Ranking variants of a minibinder against polyamine aminopropyltransferase

The target was an archaeal polyamine aminopropyltransferase.

Target sequence: MSKVPGPIVLMEPLSGKTSLIIKINAIHVSKRSKYQGILIVDTDDYGRTLVLDDYIQSSYYDEIYYHESLVHPAVTTHPRPSDVLILGGGEGATLREVLKHNTVKRAVMVDIDGDVVELSKKYLPQMHQGAFDDPRSEVRIEDGFVYVENALKRGEKFDVVIMDLTDPYSSDIAKQLYTPEFFGKVKRLLREDGIVVTQAGNSFYFPEAYDYVLQGVKGNFPIIAEYSVWIPSFGYAVNFVLGSLKHDPHSLSAEEVDKRLSERGVRAEFYSGKTHIALMNMPVIKKILRV

Starting binder sequence: MSFRDYRGPWRFIFYSKQKNEDIIDRLVNLARSVLRLETDLSEEEIEEVLKEVRRELRKAGPKREIGDFKEFEFSFKELFEMAERVKRRR

Backbone model:
Amino acid sequence: MSKVPGPIVLMEPLSGKTSLIIKINAIHVSKRSKYQGILIVDTDDYGRTLVLDDYIQSSYYDEIYYHESLVHPAVTTHPRPSDVLILGGGEGATLREVLKHNTVKRAVMVDIDGDVVELSKKYLPQMHQGAFDDPRSEVRIEDGFVYVENALKRGEKFDVVIMDLTDPYSSDIAKQLYTPEFFGKVKRLLREDGIVVTQAGNSFYFPEAYDYVLQGVKGNFPIIAEYSVWIPSFGYAVNFVLGSLKHDPHSLSAEEVDKRLSERGVRAEFYSGKTHIALMNMPVIKKILRV
Amino acid sequence: MSFRDYRGPWRFIFYSKQKNEDIIDRLVNLARSVLRLETDLSEEEIEEVLKEVRRELRKAGPKREIGDFKEFEFSFKELFEMAERVKRRR
């Protein structure tokens, strides 16, 4: 045979003008849920990879950098985190990281897409690592906006709210959870010393969407942290915005972070006191515009 | 291994709701980059090749759909053959 067959590839957009090309070794899931296209594939460089619509959401070999950076700065900054709400995070990795803190008594995860949760249980065991079965976890298949409205009516309160949603520019449903008005609802859902953190997309390629999220949090919270982490399978540094009512993540020493992690029994691959300091002090990446 | 080592088409997976013209634009941009890297064509000659590439992609459309994703085929062998035809007009 004289032909070398062409590969199967995913062409992931970074922007309207730039894409990554990633070789796919196997396709395990290709399905349309009520809300989105779901693809679960194997890749050599990133391992098993979850794709929603056009965008990689997480990959086995680098998801820890995303999930630890989303979860641990906020939860560690809170001195006594007991009740945590997660909006999105259907693969279970955010829930996994929250549950590492032994102070947490209740973690509620709300994802609109039950197919993502069920397929993740079956095909992505390294993401959730049994988190869905932890007695402290409560998994709800529900619209996050509706859940928050009802939780406010019930007088529920949380110490930390973590927003692990698709990017604000990628779906109409996700957009309504990034408004200044919604951050106001999240503030009301938090205890007086509560903390919110959200992934905020990509300040380099989508600066206006990033700034919209940032301003919504700034308008509702007196203490703000902006930080980012490079995710190889994304091909960019994902941004996070943290809003806090009382506790300032910039005021923690590396030693105090390490102490809290130890006392809470948190074992992390990336996050530590030193990493906390690095994340809190690295500027958000934006284009350098020159003549 | 270079783009020249493949004799069969590459199979590009895209979300089915992407417009075919947007997918074609992305594949044309890839072809532009490959021609710049792998040939000595001028920018004018490259754009001549890309007109043919775009026409062929529009004619073919997606080859198959896989769940909520669609697959476009793209042959670098054919791309380099187009490039050689343009070069021979020199």

All structures and outcomes here came from computation, and none was measured experimentally.

Trial 1 changed binder Asp68 to Gly. Predicted association with the target was strongly favored over that of the starting design. The loop aspartate had rested against target Arg32 and Gly37 and formed a salt bridge with the arginine, whereas glycine only grazed target Lys31 and Arg32. Giving up a salt bridge for a gain suggested that room or backbone freedom mattered more here than charge pairing. This variant became the incumbent, the best design so far and the basis for further mutation.

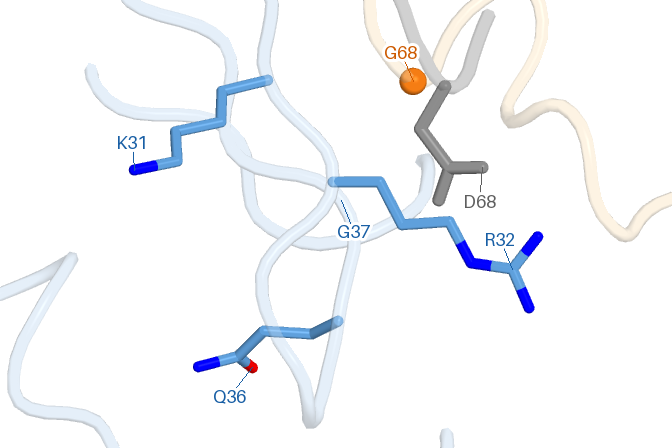
Binder Asp68 to Gly, with the old side chain in gray, the new residue in orange, and target Lys31, Arg32, Gln36 and Gly37 in blue. Here and below, any dashes link polar atoms that lie close in one sampled model; the text counts only contacts that most of the models share.

Trial 2 combined Ile13 to Arg with Phe69 to Tyr. Together they sharply lowered predicted affinity. Ile13, in the binder's first strand, had lain against target Ile8 and shared a backbone hydrogen bond with target Val9. Phe69, in the third strand, had covered target Ser30, Gly37, Ile38 and Leu39. The variant could not be placed reliably, so its contacts were unknown, though a charge beside the nonpolar Ile8 was a plausible liability.

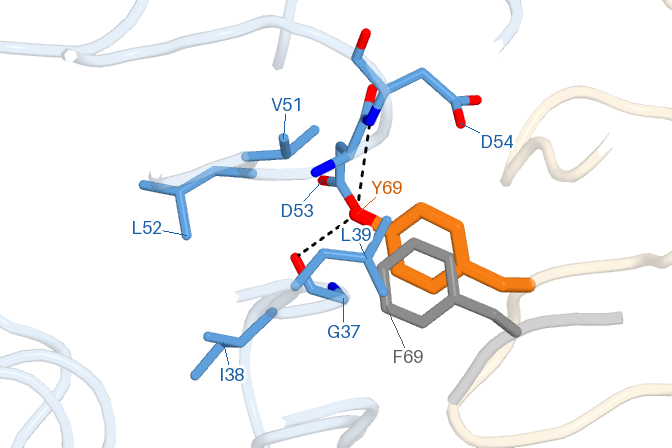
Binder Phe69 to Tyr near target Gly37, Ile38, Leu39 and Asp53.

Trial 3 paired Tyr15 to Ala with Phe69 to Ile. In the predictions, this binder fell far short of the incumbent. Tyr15, in the first strand, had touched target Gln36, Gly37 and Asp53, next to the patch under binder Phe69. No dependable model of the complex emerged. Removing two aromatic rings may have left that surface poorly covered, but neither mutation could be blamed alone.

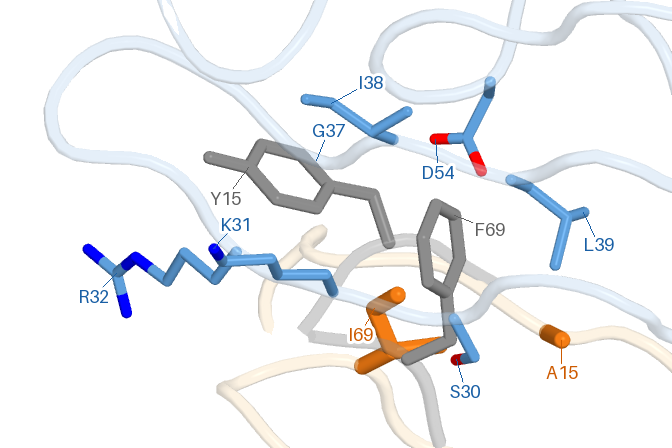
Binder Tyr15 to Ala and Phe69 to Ile, laid onto the earlier design's pose, near target Arg32, Gly37, Leu39 and Asp54.

Trial 4 changed Phe12 to Leu and Phe14 to Tyr, both in the first strand. Modelled association was heavily disfavored relative to the incumbent. Phe12 had spanned target Val9, Met11 and Ile21, but leucine reached only Val9. Phe14 had also met target Met11, while tyrosine found no stable partner. The pair probably cost the binder much of its hold on this hydrophobic patch.

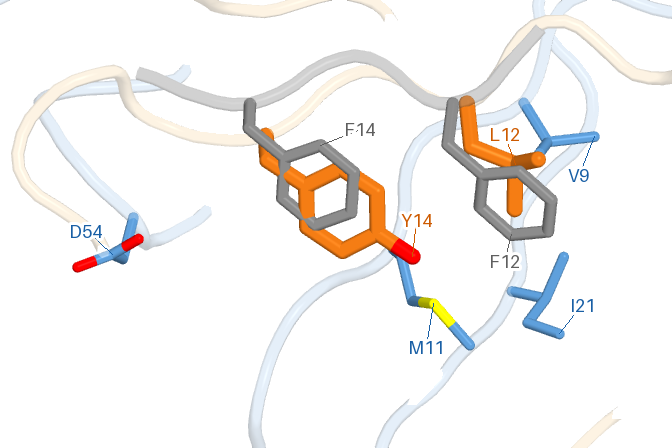
Binder Phe12 to Leu and Phe14 to Tyr, with target Val9, Met11, Ile21 and Asp54.

Trial 5 introduced Tyr15 to Ser and Ser16 to Asp. The pair raised predicted affinity. Ser15 gave up the ring's contacts with target Gln36 and Gly37 and hydrogen-bonded to target Arg32 and Asp53. In the adjoining loop, Asp16 formed a salt bridge with that arginine, which Ser16 had only brushed, and binder Lys17 gained one with target Asp53. This polar network seemed to suit the charged surface, and both mutations were carried forward.

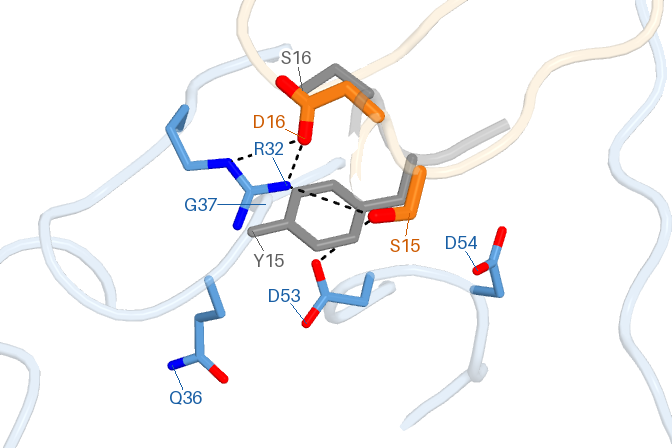
Binder Tyr15 to Ser and Ser16 to Asp among target Arg32, Gln36, Gly37, Asp53 and Asp54.

Trial 6 tested Arg7 to Tyr with Ile13 to Met. The binder bearing them was predicted to perform like the incumbent, and neither was kept. Loop residue Arg7 had touched only target Lys3. Tyrosine added target Val4 and Pro5, including a backbone hydrogen bond to Val4, while methionine reproduced the isoleucine's contacts. The added contacts brought no net benefit, perhaps because binder Gly68 lost its hydrogen bond to target Arg32.

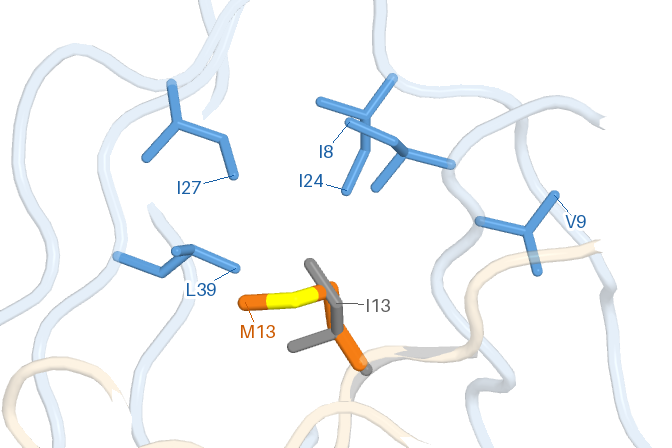
Binder Ile13 to Met beside target Ile8, Val9, Ile24, Ile27 and Leu39.

Trial 7 changed Arg26 to Trp in the first helix and Gly67 to His in a loop. Computed association was much less favorable than the incumbent's. Tryptophan stayed against target Met11 and reached Ile21, but the hydrogen bond to target Ser19 disappeared, and binder Leu30 lost both of those hydrophobic partners. Histidine preserved the glycine's backbone bonds and leaned on target Lys31, while binder Gly68 lost its bond to target Arg32. Either larger side chain could have displaced its neighbor.

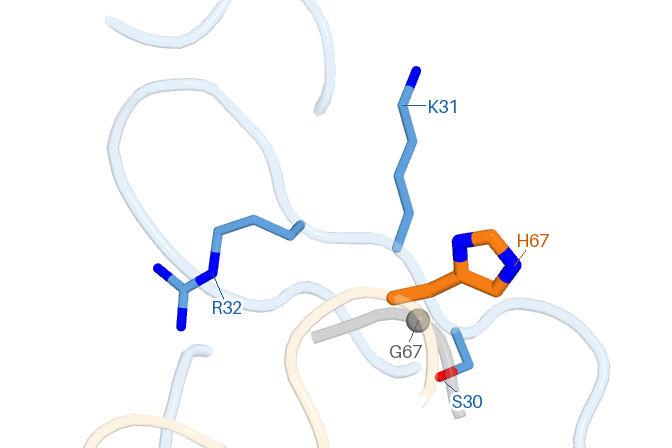
Binder Gly67 to His alongside target Ser30, Lys31 and Arg32.

Trial 8 made Phe69 to Tyr alone. It left predicted affinity about unchanged and was not retained. The ring still covered target Gly37, Ile38, Leu39 and Asp53, and the hydroxyl bonded to the backbones of Gly37 and Asp53. Those bonds may only have repaid the cost of taking a hydroxyl out of water. This tolerance pointed to Ile13 to Arg as the likelier problem in trial 2, although the incumbent had changed since then.

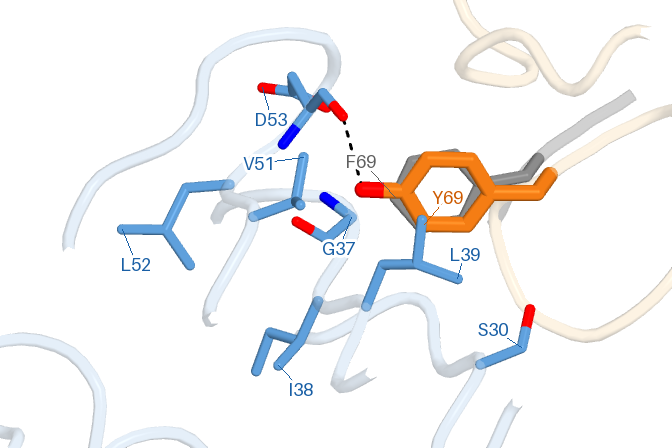
Binder Phe69 to Tyr with target Ser30, Gly37, Ile38, Leu39 and Asp53.

Trial 9 changed Gly68 to Glu. This binder underperformed the incumbent in the predictions. Glutamate lay against target Arg32 but lacked the glycine's backbone hydrogen bond to it, and binder Gly67 lost its bonds to target Ser30 and Lys31. With both acidic residues ranked below glycine, this loop appeared to engage the target best through its backbone.

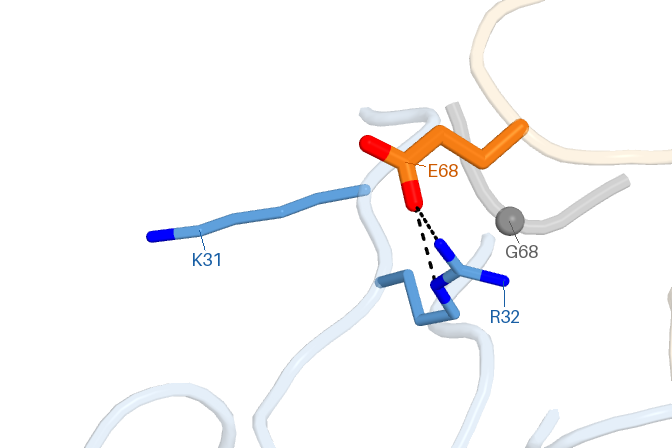
Binder Gly68 to Glu next to target Lys31 and Arg32.

Trial 10 combined Trp10 to Thr with Asp16 to Gln. Predicted association was disfavored relative to the incumbent. In the first strand, threonine retained the tryptophan's contacts with target Pro7 and Val9 but missed Gly6. Neutral glutamine lost the salt bridge to target Arg32 and made no lasting contact in its place. Either loss could have accounted for the decline.

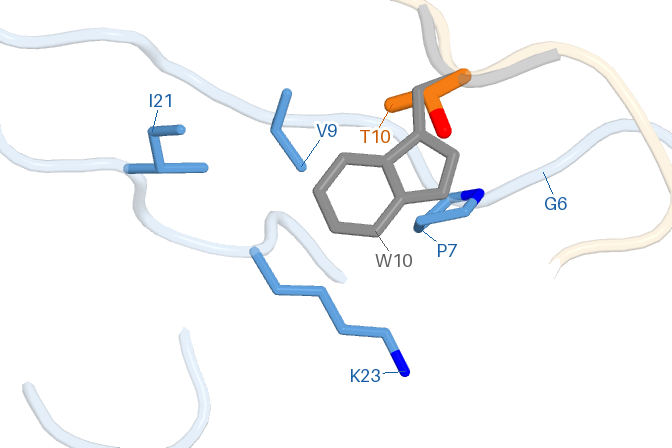
Binder Trp10 to Thr near target Gly6, Pro7, Val9, Ile21 and Lys23.

Trial 11 changed Ser15 to Gln. Modelled affinity stayed about the same, so serine remained. Glutamine kept the hydrogen bond to target Arg32 and the backbone bond to target Asp54. It still touched target Asp53 but no longer bonded to it, and binder Lys17 lost its salt bridge there. The site seemed to accept another neutral polar residue despite some rearrangement.

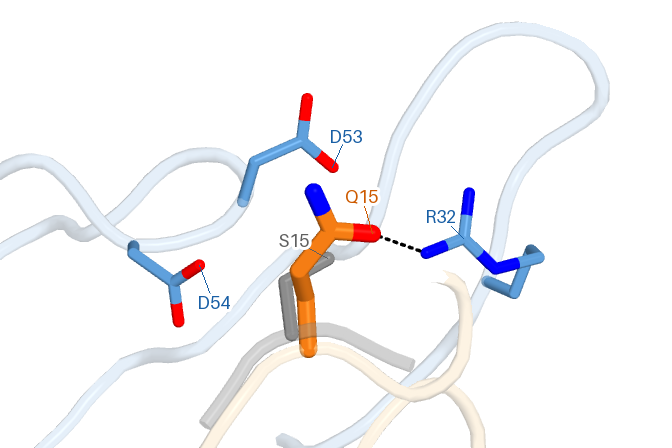
Binder Ser15 to Gln among target Arg32, Asp53 and Asp54.

Trial 12 changed Arg7 to Asp. The resulting binder was predicted to outperform the incumbent, and replaced it. Aspartate maintained the contact with target Lys3 and added two hydrogen bonds to the backbone of target Val4, one from its own backbone and one from its side chain. Binder Tyr6 also reached target Gly6. Tyrosine at position 7 had made the same backbone pairing in trial 6 without a net gain, so the side-chain bond or the negative charge near the lysine may have made the difference.

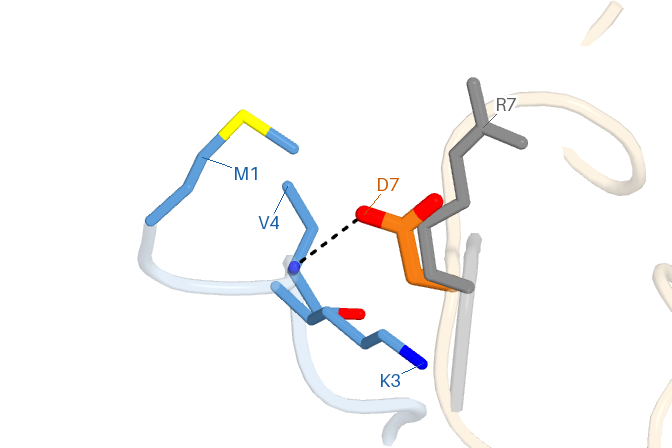
Binder Arg7 to Asp beside target Met1, Lys3 and Val4.

Trial 13 changed Ser15 to Lys. Computed association was strongly disfavored relative to the incumbent. Lysine touched target Asp53 and Asp54 but made neither of the serine's hydrogen bonds to them and formed no salt bridge. Binder Gln18 also lost its bond to target Asp54. Despite the nearby acids, a long cation apparently disrupted the network, and target Arg32 may have repelled it.

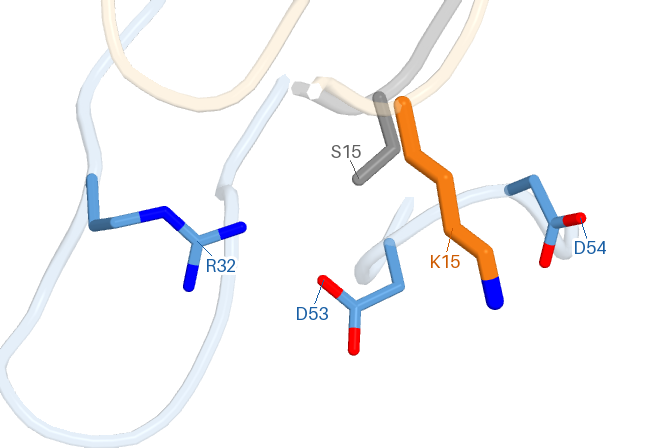
Binder Ser15 to Lys with target Arg32, Asp53 and Asp54.

Trial 14 changed Tyr6 to Leu. The mutation lowered predicted affinity. The loop tyrosine had lain across target Val4, Gly6 and Pro7, while leucine made no persistent contact. Binder Asp7 and Gly8 lost their hydrogen bonds to target Val4 as well, suggesting that the ring had helped hold the loop in place.

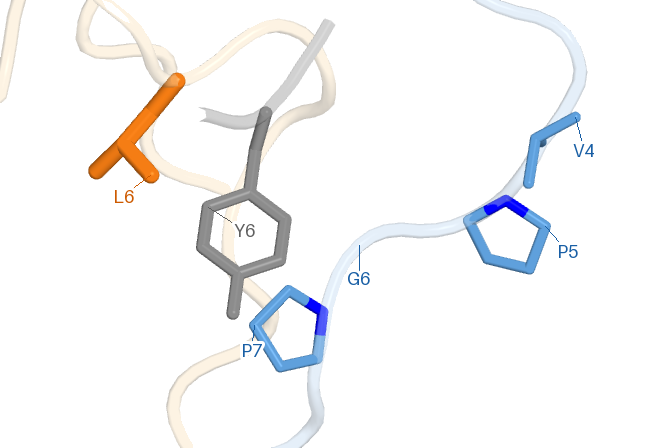
Binder Tyr6 to Leu near target Val4, Pro5, Gly6 and Pro7.

Trial 15 paired Ile13 to Phe with Ser15 to Met. This binder was predicted to trail the incumbent by a wide margin. Phenylalanine kept the isoleucine's contacts and added target Ile27. Methionine lost the hydrogen bond to target Asp53, and binder Lys17 lost its salt bridge to the same residue. A weakened polar network or crowding by the ring could have been responsible, and the trial did not separate them.

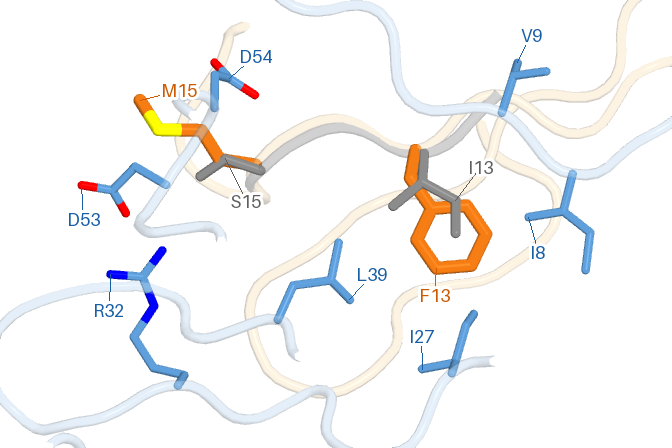
Binder Ile13 to Phe and Ser15 to Met, with target Ile8, Val9, Ile27, Asp53 and Asp54.

Trial 16 changed Asp5 to Asn. Predicted association was on par with the incumbent's, and the mutation was not kept. Both loop residues barely reached target Val4, so the charge at this peripheral position probably mattered little.

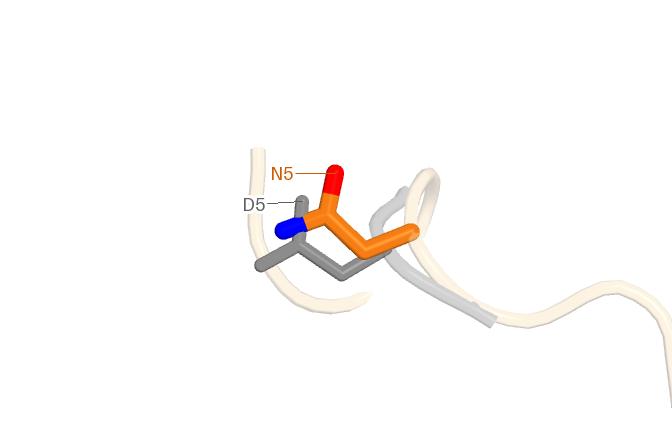
Binder Asp5 to Asn, with no target residue close enough to be drawn.

The best design overall was the one from trial 12, which ranked far above the start in the predictions and had a confidently modelled interface. It carried Arg7 to Asp, Tyr15 to Ser, Ser16 to Asp and Asp68 to Gly.

Final binder sequence: MSFRDYDGPWRFIFSDKQKNEDIIDRLVNLARSVLRLETDLSEEEIEEVLKEVRRELRKAGPKREIGGFKEFEFSFKELFEMAERVKRRR

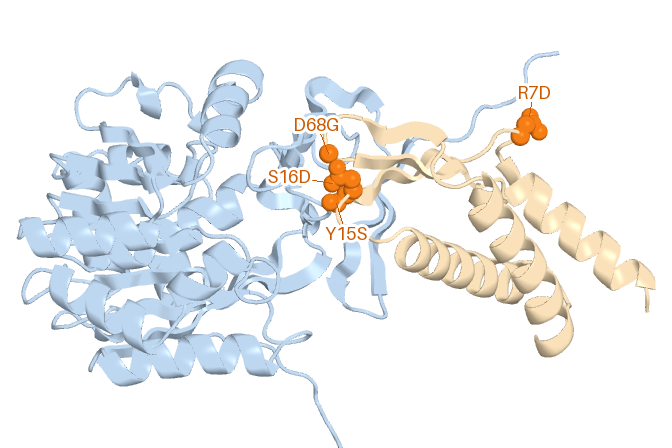
The whole final complex, with the target in pale blue, the binder in pale orange, and side chains that differ from the start as orange spheres.

The predictions favored a binder whose first strand paired with the target backbone at Pro7 and Val9 and covered the nonpolar surface around it with Trp10, Phe12, Ile13 and Phe14. Methionine appeared acceptable at binder position 13, although these four positions were only varied in double mutants. In the preceding loop, the preference was for an aromatic Tyr6 and an Asp7 bonded to the target backbone.

Around target Arg32, Asp53 and Asp54, the models favored a neutral hydrogen-bonding residue, serine or glutamine, at binder position 15 together with aspartate at 16. They also favored glycine at binder position 68 and accepted either phenylalanine or tyrosine at 69. The clearest binder changes to avoid were lysine at 15, an acidic side chain at 68 and leucine at 6. Paired mutations also cast doubt on arginine at 13, smaller side chains in place of the interface aromatics, and added bulk at 26 or 67.